Editing an antibody Fv against an archaeal DUF3227 protein

The surface this antibody covers combines helices with neighbouring loops, mixing hydrophobic side chains with charged ones. It belongs to a DUF3227 domain-containing protein from a Thermoproteota archaeon.

Target sequence: MREDIMQDPVARKFNANFFEDMLANAVVETLEEILGSVATGAIIRMIAELNQSSRESALRDPKALHLGLLGLFGKEGKIIERRILQKLRNNVEAQIDVDGDFLEEIEKIGISYFML

Starting Fv: VH: QVQLVESGGGVVRPGRSLRLSCAASGFTFSDYLMNWVRQAPGKGLEWVAYILQLWNIRYYRDSVKGRFTISRDDSKNTLYLQMNSLRTEDTAVYYCARLSRYETYSGKTGVGLDVWGLGTTVTVSS VL: DIVMTQSPLSLSVTPGEPASISCRSSQSLLRSNGKTWLDWYLQKPGHSPQLLIYLVSSRASGVPDRFSGSGSGTEYTLKISRVEAEDVGVYYCMQIGLKSITFGQGTKLEIK

Backbone model:
């Protein structure tokens, strides 16, 4: 009760790099498990080319990943996205629906961490 | 010393556009989720949109979706609201508001709109 | 969207007497992480809103201890133990969701 009255007015520093790294790692791990390391490198390079960006930037951008994976793999890209969401769910407290919309579920992670 | 100052309001006809700005000072702008909240004359508060810097995360109330765009420039400590296809029901005072996160000693966390600007008035009329 | 319904919408109180404002949500505000993000705001005449209560019952900095919040699920209450003249204005409850934020319609507090 007294803790609920006492306020700790600390705005927690938001660390976007942590979440961008978490996404990039989940993507690389998923692709390596499915395709092996050589093919993973090629796929990341193609996604970056489609996004007109560096490989690092593309891996940290959910929209680039979504468009790239669906562009390169068609409906099989959704299977890859589902596995990426599974890895992210294992590392966060947010309620992630691995069968949900990729971009919406990724957004939940960022918002939930700020609000948690 | 923490401050939010809105600008860019005015009187416009339906269908026109306006861009609102909110200048922030006295705090590390990039650490906060930022909001627009509006209040029509004689009415209550109505949330419009919020934005977080991560992954271009933005959410809008349904009635403005597709017409309004929230954005931020963290290098300028400025929040924006681009309002297109304005309607008479968009007439309101528009507030910029900072969402802050708080922790108690017990580890409970809450959030609140703890800093508000004075608002900028948008009037949409024929 | 979650609808927030306040009652009463208007309240006249004799100074020194208690006041109570209710807020009801259209669905439980208890999140899967065990938290309930329910706030109360006061907008004094001619001013911007100000945060009074966050996390159902925690007072914001500088808010007098005559203000208290309580509730769970779909029912929440703001109480003022002794109303003072400076407490006049419109009180709003607010819920914070992942995709949207919703205010109640407001309760106008006046001095009798």
């Amino acid at each position: 009760m007294r803790e609920d009255i006492m306020q700790d007015p600390v705005a927690r520093k938001f660390n976007a790099n942590f979440f961008e790294d978490m996404l990039a790692n989940a993507v690389v791990e998923t692709l390596e498990e499915i395709l092996g390391s050589v093919a993973t490198g090629a796929i990341i390079r193609m996604i970056a080319e489609l996004n007109q960006s560096s490989r690092e930037s593309a891996l940290r951008d959910p929209k680039a990943l979504h468009l790239g994976l669906l562009g390169l793999f068609g409906k099989e890209g959704k299977i890859i996205e589902r596995r990426i969401l599974q890895k992210l769910r294992n590392n966060v407290e947010a309620q992630i629906d691995v069968d949900g919309d990729f971009l919406e579920e990724i957004e939940k992670i960022g918002i939930s961490y700020f609000m948690l | 010393q923490v401050q939010l100052v809105e600008s860019g309001g005015g009187v416009v006809r339906p269908g026109r556009s306006l861009r609102l700005s909110c200048a922030a000072s006295g705090f590390t702008f990039s650490d906060y989720l930022m909001n627009w909240v509006r209040q029509a004359p004689g009415k209550g508060l109505e949330w419009v949109a919020y934005i977080l810097q991560l992954w271009n995360i933005r959410y809008y109330r349904d009635s403005v979706k597709g017409r309004f765009t929230i954005s931020r420039d963290d290098s300028k400590n400025t929040l924006y609201l681009q309002m297109n296809s304005l309607r008479t029901e968009d007439t309101a005072v528009y507030y910029c508001a900072r969402l802050s996160r708080y922790e108690t000693y017990s580890g409970k966390t809450g959030v609140g709109l703890d800093v508000w600007g004075l608002g900028t008035t948008v009037t949409v009329s024929s | 969207d979650i609808v927030m319904t306040q009652s009463p919408l208007s309240l006249s109180v004799t100074p020194g007497e208690p006041a109570s404002i209710s807020c009801r949500s259209s669905q439980s505000l208890l999140r899967s992480n065990g938290k309930t993000w329910l706030d109360w705001y006061l907008q004094k005449p001619g001013h911007s809103p100000q945060l009074l209560i966050y996390l159902v019952s925690s007072r914001a900095s500088g808010v007098p201890d005559r203000f208290s919040g309580s509730g769970s699920g779909t029912e929440y209450t703001l109480k003022i133990s002794r109303v003072e003249a400076e407490d006049v204005g419109v009180y709003y409850c607010m819920q914070i969701g992942l995709k949207s934020i919703t205010f109640g319609q407001g309760t106008k507090l006046e001095i009798k």

All structures and binding effects here are computed, not measured, and may be mistaken. Binder residues are marked HC (heavy chain) or LC (light chain), and unmarked residues are the target's. Numbering is sequential along each chain. Each variant is built from and compared with the parent sequence, the best design so far. The starting Fv has no reliably modelled position on the target.

1. HC Y50L in CDR-H2 trades a ring for a branched side chain, and LC S32H enlarges a CDR-L1 residue. Their original contacts are unknown. The variant is predicted to bind worse and is dropped. It too lacks a dependable pose, so contacts cannot explain the result.

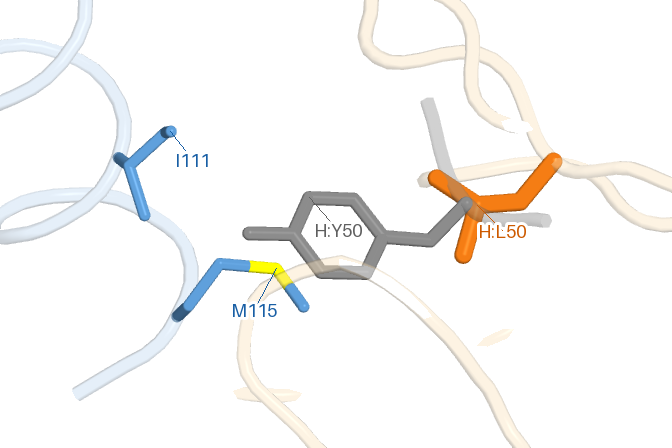
HC Y50L is shown with the old side chain gray, the new one orange, and target I111 and M115 blue. Each close-up shows one of several predicted models, with close polar atoms joined by dashes; some don't hold up in repeat predictions, and the text doesn't count them.

2. LC W37Y puts a smaller aromatic in CDR-L1, and LC S58K adds a charge to CDR-L2, again with no known starting contacts. Predicted binding is far better, making this the parent sequence. A defined pose appears, in which LC Y37 rests against L116 and hydrogen-bonds to its backbone. LC K58 makes no lasting contact, so the tyrosine is the likelier contributor, although the edits are not separated.

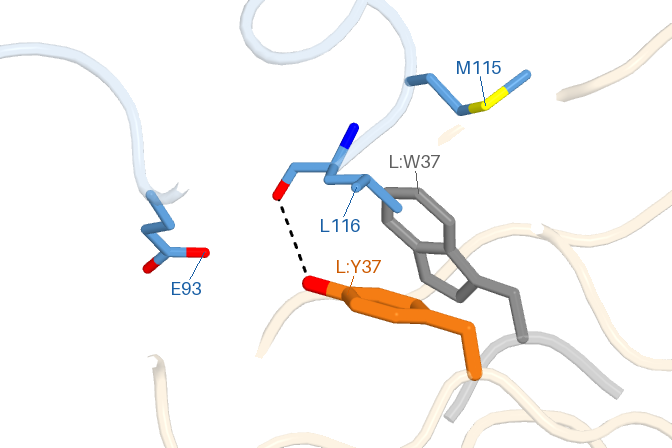
LC W37Y appears with target E93, M115 and L116.

3. In CDR-H3, HC E103R reverses a charge that grazes M6 and V10, while HC T104D replaces a threonine lying against E3. The pair is predicted to bind worse. HC R103 only brushes V10, and HC D104 only M6. Packing on E3 is lost, perhaps because the two acids repel.

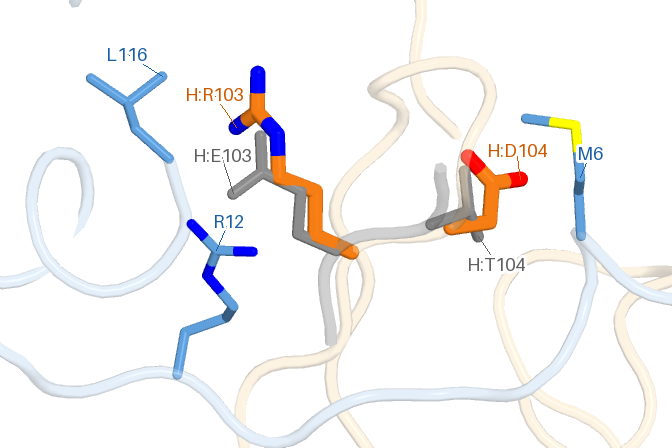
HC E103R and T104D are shown with target M6, R12 and L116, the old binder overlaid on the new pose.

4. HC W55L shrinks a CDR-H2 tryptophan that contacts F19, E20, L23, P62 and I106 and hydrogen-bonds to the R60 backbone. HC R101W replaces a CDR-H3 arginine skimming F14, F114 and their neighbours. This variant is predicted to bind far worse and cannot be placed reliably. Leucine may underfill the largely hydrophobic pocket, or the new tryptophan may crowd CDR-H3.

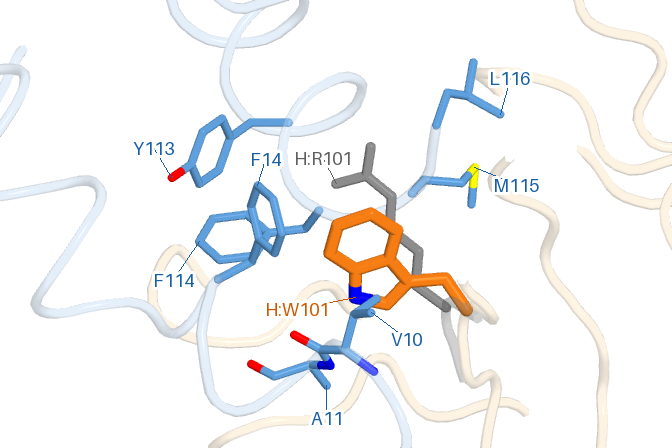
HC R101W is overlaid on the earlier pose, with target V10, F14, Y113 and F114.

5. LC N33W enlarges a CDR-L1 residue resting on E93, and LC I96L moves the branch point of a CDR-L3 side chain touching M115. Binding is predicted to be far worse, with no trustworthy pose. Excess bulk near E93 or a poorer fit against M115 could be responsible.

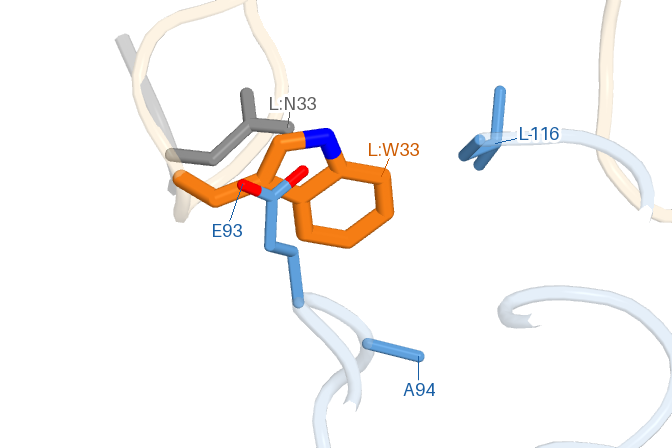
LC N33W is overlaid on the earlier pose, beside target E93, A94 and L116.

6. HC R98P and HC R101Y remove two CDR-H3 arginines, the first without a stable target contact, the second lightly touching the F14 and F114 region. The prediction is far worse binding, and the pose becomes uncertain. Proline may distort the base of the loop, and a rigid ring may substitute poorly for flexible arginine.

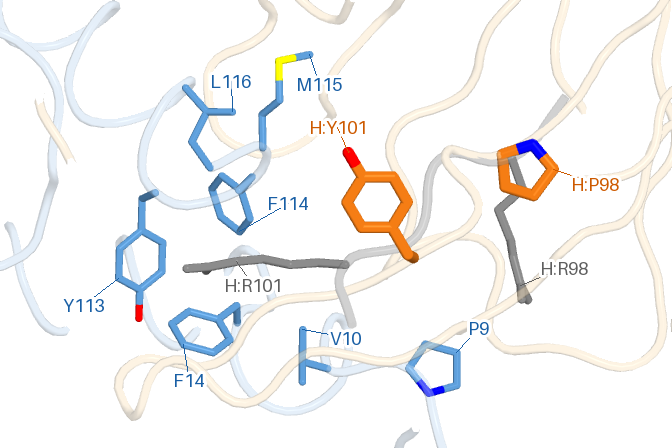
HC R98P and R101Y are overlaid on the earlier pose, with target P9, F14 and F114.

7. HC W55F puts a smaller ring in the F19 pocket, while HC I57V shortens a neighbour that lies on E107 and I111. Together they are predicted to bind far worse, leaving no dependable contacts to inspect. Trimming both may cost CDR-H2 too much packing, but neither edit can be blamed individually.

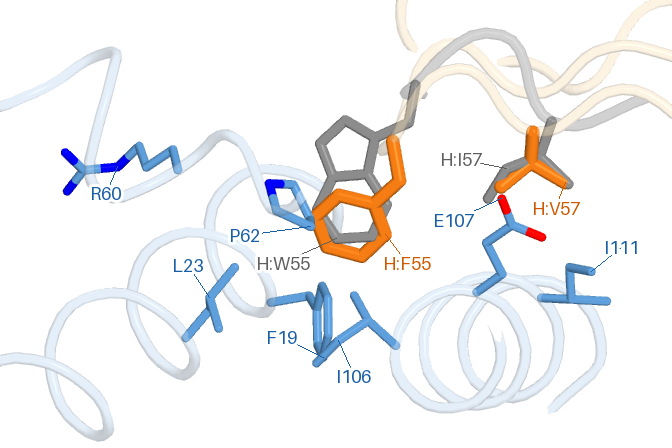
HC W55F and I57V appear with target F19, P62, E107 and I111.

8. HC Y102L and HC Y105P replace CDR-H3 tyrosines that merely brush V10 and M1, respectively. The variant is predicted to bind better, and both edits carry forward. HC L102 sits against A11 and HC P105 against Q7. HC I57 also reaches G110, although HC Y59 loses a hydrogen bond to E107. The compact residues may let the loop settle closer to the target's N-terminal stretch.

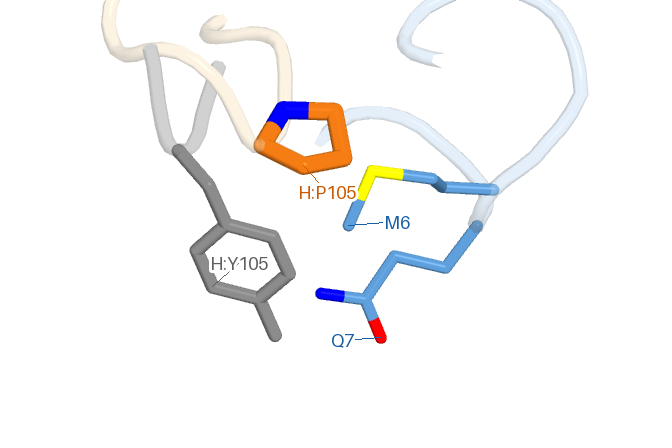
HC Y105P is shown with target M6 and Q7, the old binder overlaid on the new pose.

9. HC L52Y enlarges a CDR-H2 leucine nestled among F14, I111 and F114. HC Q53N shortens a residue grazing A16, and HC S106K changes a CDR-H3 serine with no persistent contact. Predicted binding is far worse, with no settled pose. A plausible cause is that tyrosine's ring and hydroxyl do not fit the leucine's hydrophobic niche.

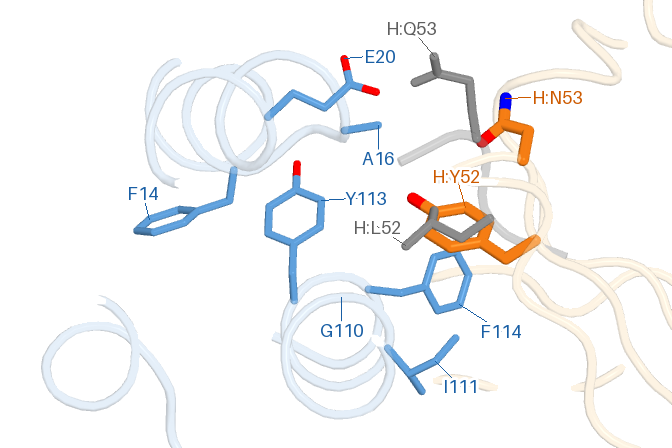
HC L52Y and Q53N appear with target F14, A16, I111 and F114.

10. HC W55M substitutes a flexible chain for the ring against L23, P62 and I106, while LC L98W enlarges a CDR-L3 leucine on I111 and S112. This combination is predicted to bind far worse, and its placement is unresolved. The pocket may need an aromatic face, or the tryptophan may crowd the target helix.

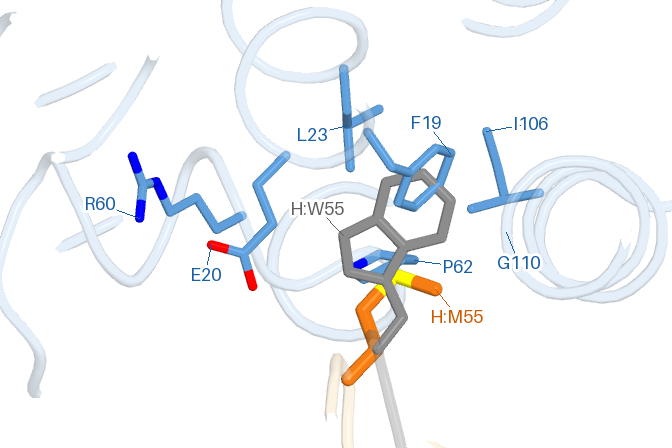
HC W55M is drawn among target F19, L23, P62 and I106.

11. HC Y59N shrinks a CDR-H2 residue skimming E104, E107, K108 and I111. HC L102Y restores tyrosine at the A11 contact, and HC K108Y replaces an unengaged CDR-H3 lysine. The result is predicted to bind far worse. HC Y102 meets P9 and A11, HC N59 grazes I111, and HC Y108 grazes D4. However, the pose shifts: HC L52 leaves I111, and HC R101 loses F14 and a hydrogen bond to the K13 backbone. These central losses probably outweigh the peripheral gains.

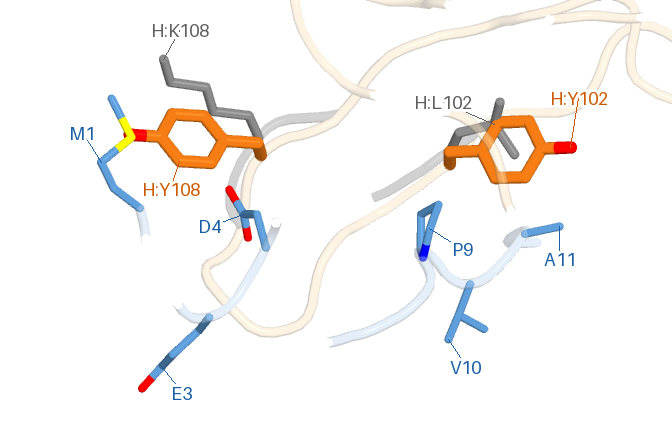
HC L102Y and K108Y appear with target D4, P9 and A11.

12. HC D31G removes a CDR-H1 side chain lightly touching K13, F14 and F114. HC W55F changes the pocket ring that bonds to the R60 backbone, and LC K58S reverts a residue without stable contacts. Predicted to bind better, this variant becomes the parent sequence. HC G31 forms a backbone-to-backbone hydrogen bond with F14, perhaps because glycine permits a closer approach. HC T28 gains packing on K13 as HC R101 loses its bond there, and LC S58 stays unengaged. HC F55 contacts F19, E20, P62 and I106 without the R60 bond. Phenylalanine is thus tolerated here, suggesting that variant 7 suffers from HC I57V or its different background.

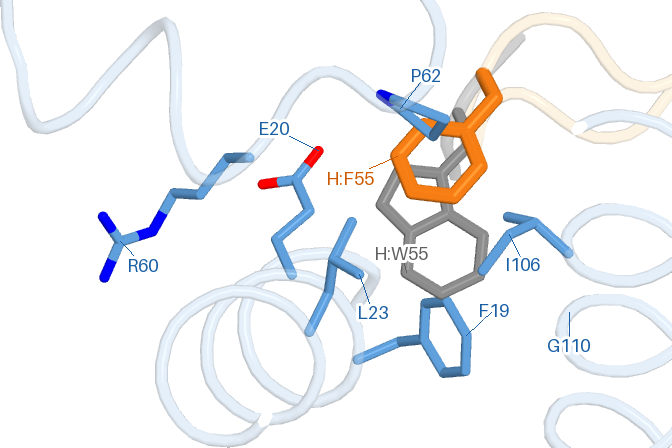
HC W55F is drawn among target F19, E20, R60, P62 and I106.

13. HC R101E reverses the charge of an arginine that now lies against F14 and F114 and hydrogen-bonds to the R12 and F114 backbones. LC I96G deletes the side chain on M115. The variant is predicted to bind far worse. In a different pose, HC E101 contacts K13 and F14 and hydrogen-bonds to N17, while LC G96 holds nothing steadily. Two anchors have probably been lost together.

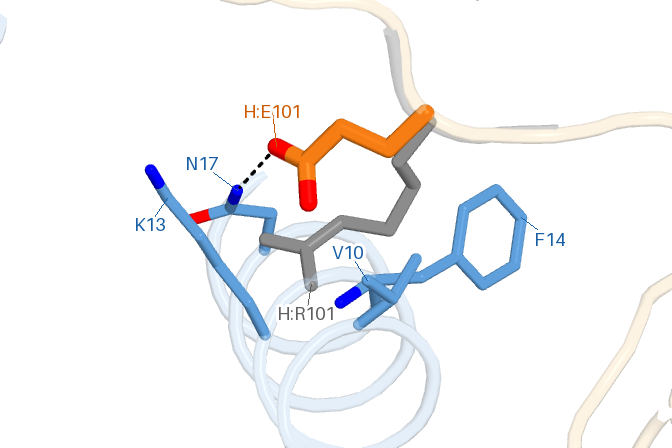
HC R101E is shown with target K13, F14 and N17, the old binder overlaid on the new pose.

14. HC G31D restores aspartate where glycine bonds to F14, and LC L98Y places a ring at the I111 and S112 contact. Binding is predicted to be worse. HC D31 packs against K13, LC Y98 adds K108, and HC Y59 and HC R101 regain their bonds to E107 and K13. Those gains apparently fail to offset losing the F14 backbone bond, HC T28's packing on K13 and LC R31's on M115.

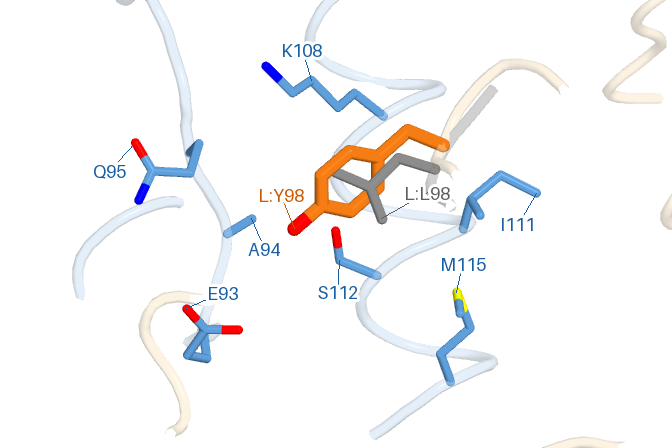
LC L98Y appears with target K108, I111, S112 and M115.

15. HC T28D puts an acid at the CDR-H1 contact with K13, and LC A60V enlarges a CDR-L2 alanine grazing D8 and P9. The pair is predicted to bind worse. HC D28 adds a salt bridge to K13, but LC V60 brushes only P9, and LC R31 loses M115. An exposed salt bridge often barely repays the cost of displacing water, and valine may nudge the light chain.

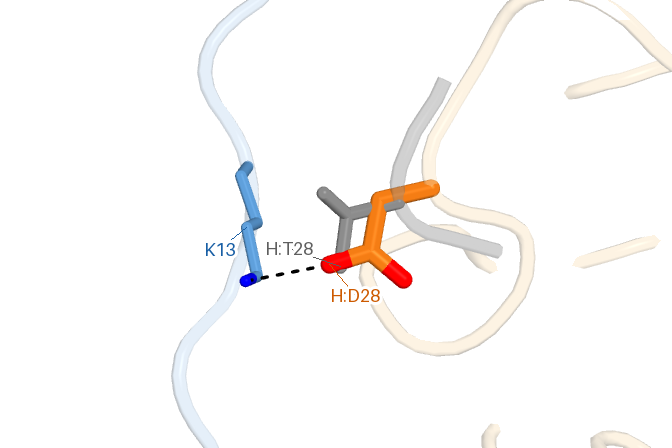
HC T28D is shown beside target K13.

16. HC R101T shortens the arginine engaging R12, F14 and F114, while HC P105Y replaces a proline now just brushing Q7. Predicted binding is far worse, and no reliable pose remains. Threonine probably lacks the necessary reach, and removing proline may loosen the loop.

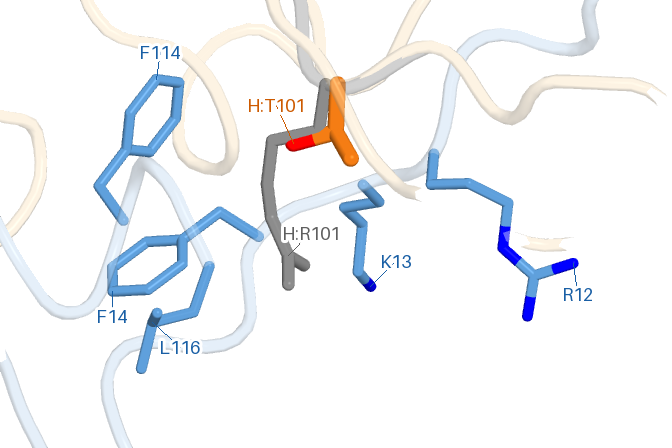
HC R101T is overlaid on the earlier pose, with target R12, F14 and F114.

Variant 12 is the best overall, with a confidently modelled interface and far better predicted binding than the start. It carries HC D31G, W55F, Y102L and Y105P, plus LC W37Y.

Final Fv: VH: QVQLVESGGGVVRPGRSLRLSCAASGFTFSGYLMNWVRQAPGKGLEWVAYILQLFNIRYYRDSVKGRFTISRDDSKNTLYLQMNSLRTEDTAVYYCARLSRLETPSGKTGVGLDVWGLGTTVTVSS VL: DIVMTQSPLSLSVTPGEPASISCRSSQSLLRSNGKTYLDWYLQKPGHSPQLLIYLVSSRASGVPDRFSGSGSGTEYTLKISRVEAEDVGVYYCMQIGLKSITFGQGTKLEIK

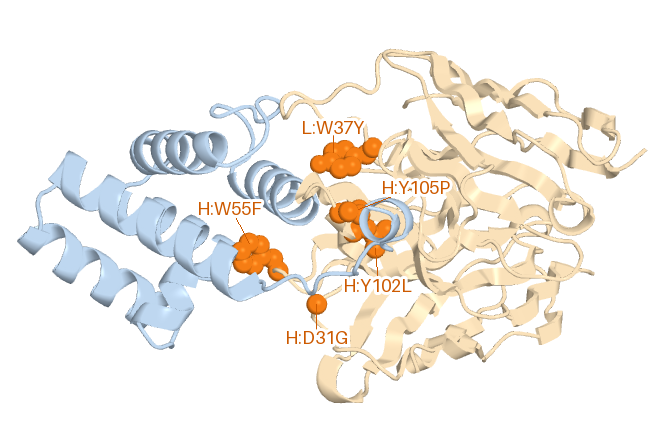
The whole complex shows the target pale blue, the binder pale orange, and side chains differing from the start as orange spheres.

The predictions favor a closely fitted hydrophobic centre: HC L52 and HC L54 around F14, an aromatic at HC 55 against F19 and P62, and HC Y50, HC I57 and LC L98 on I111. They also favor a long arginine at HC 101 spanning F14 and F114, with LC Y37's hydrogen-bonding ring and branched LC I96 on M115. Glycine at HC 31 and compact residues at HC 102 and 105 appear to suit the target's N-terminal loop. Salt bridges from HC E103 to R12 and LC R31 to E93 add charge complementarity.

The predictions disfavor extra bulk at HC 52, LC 33 and LC 98, nonaromatic residues at HC 55, replacing HC R101, and trading central packing for peripheral contacts. Because every variant combines edits, each of these preferences remains an inference.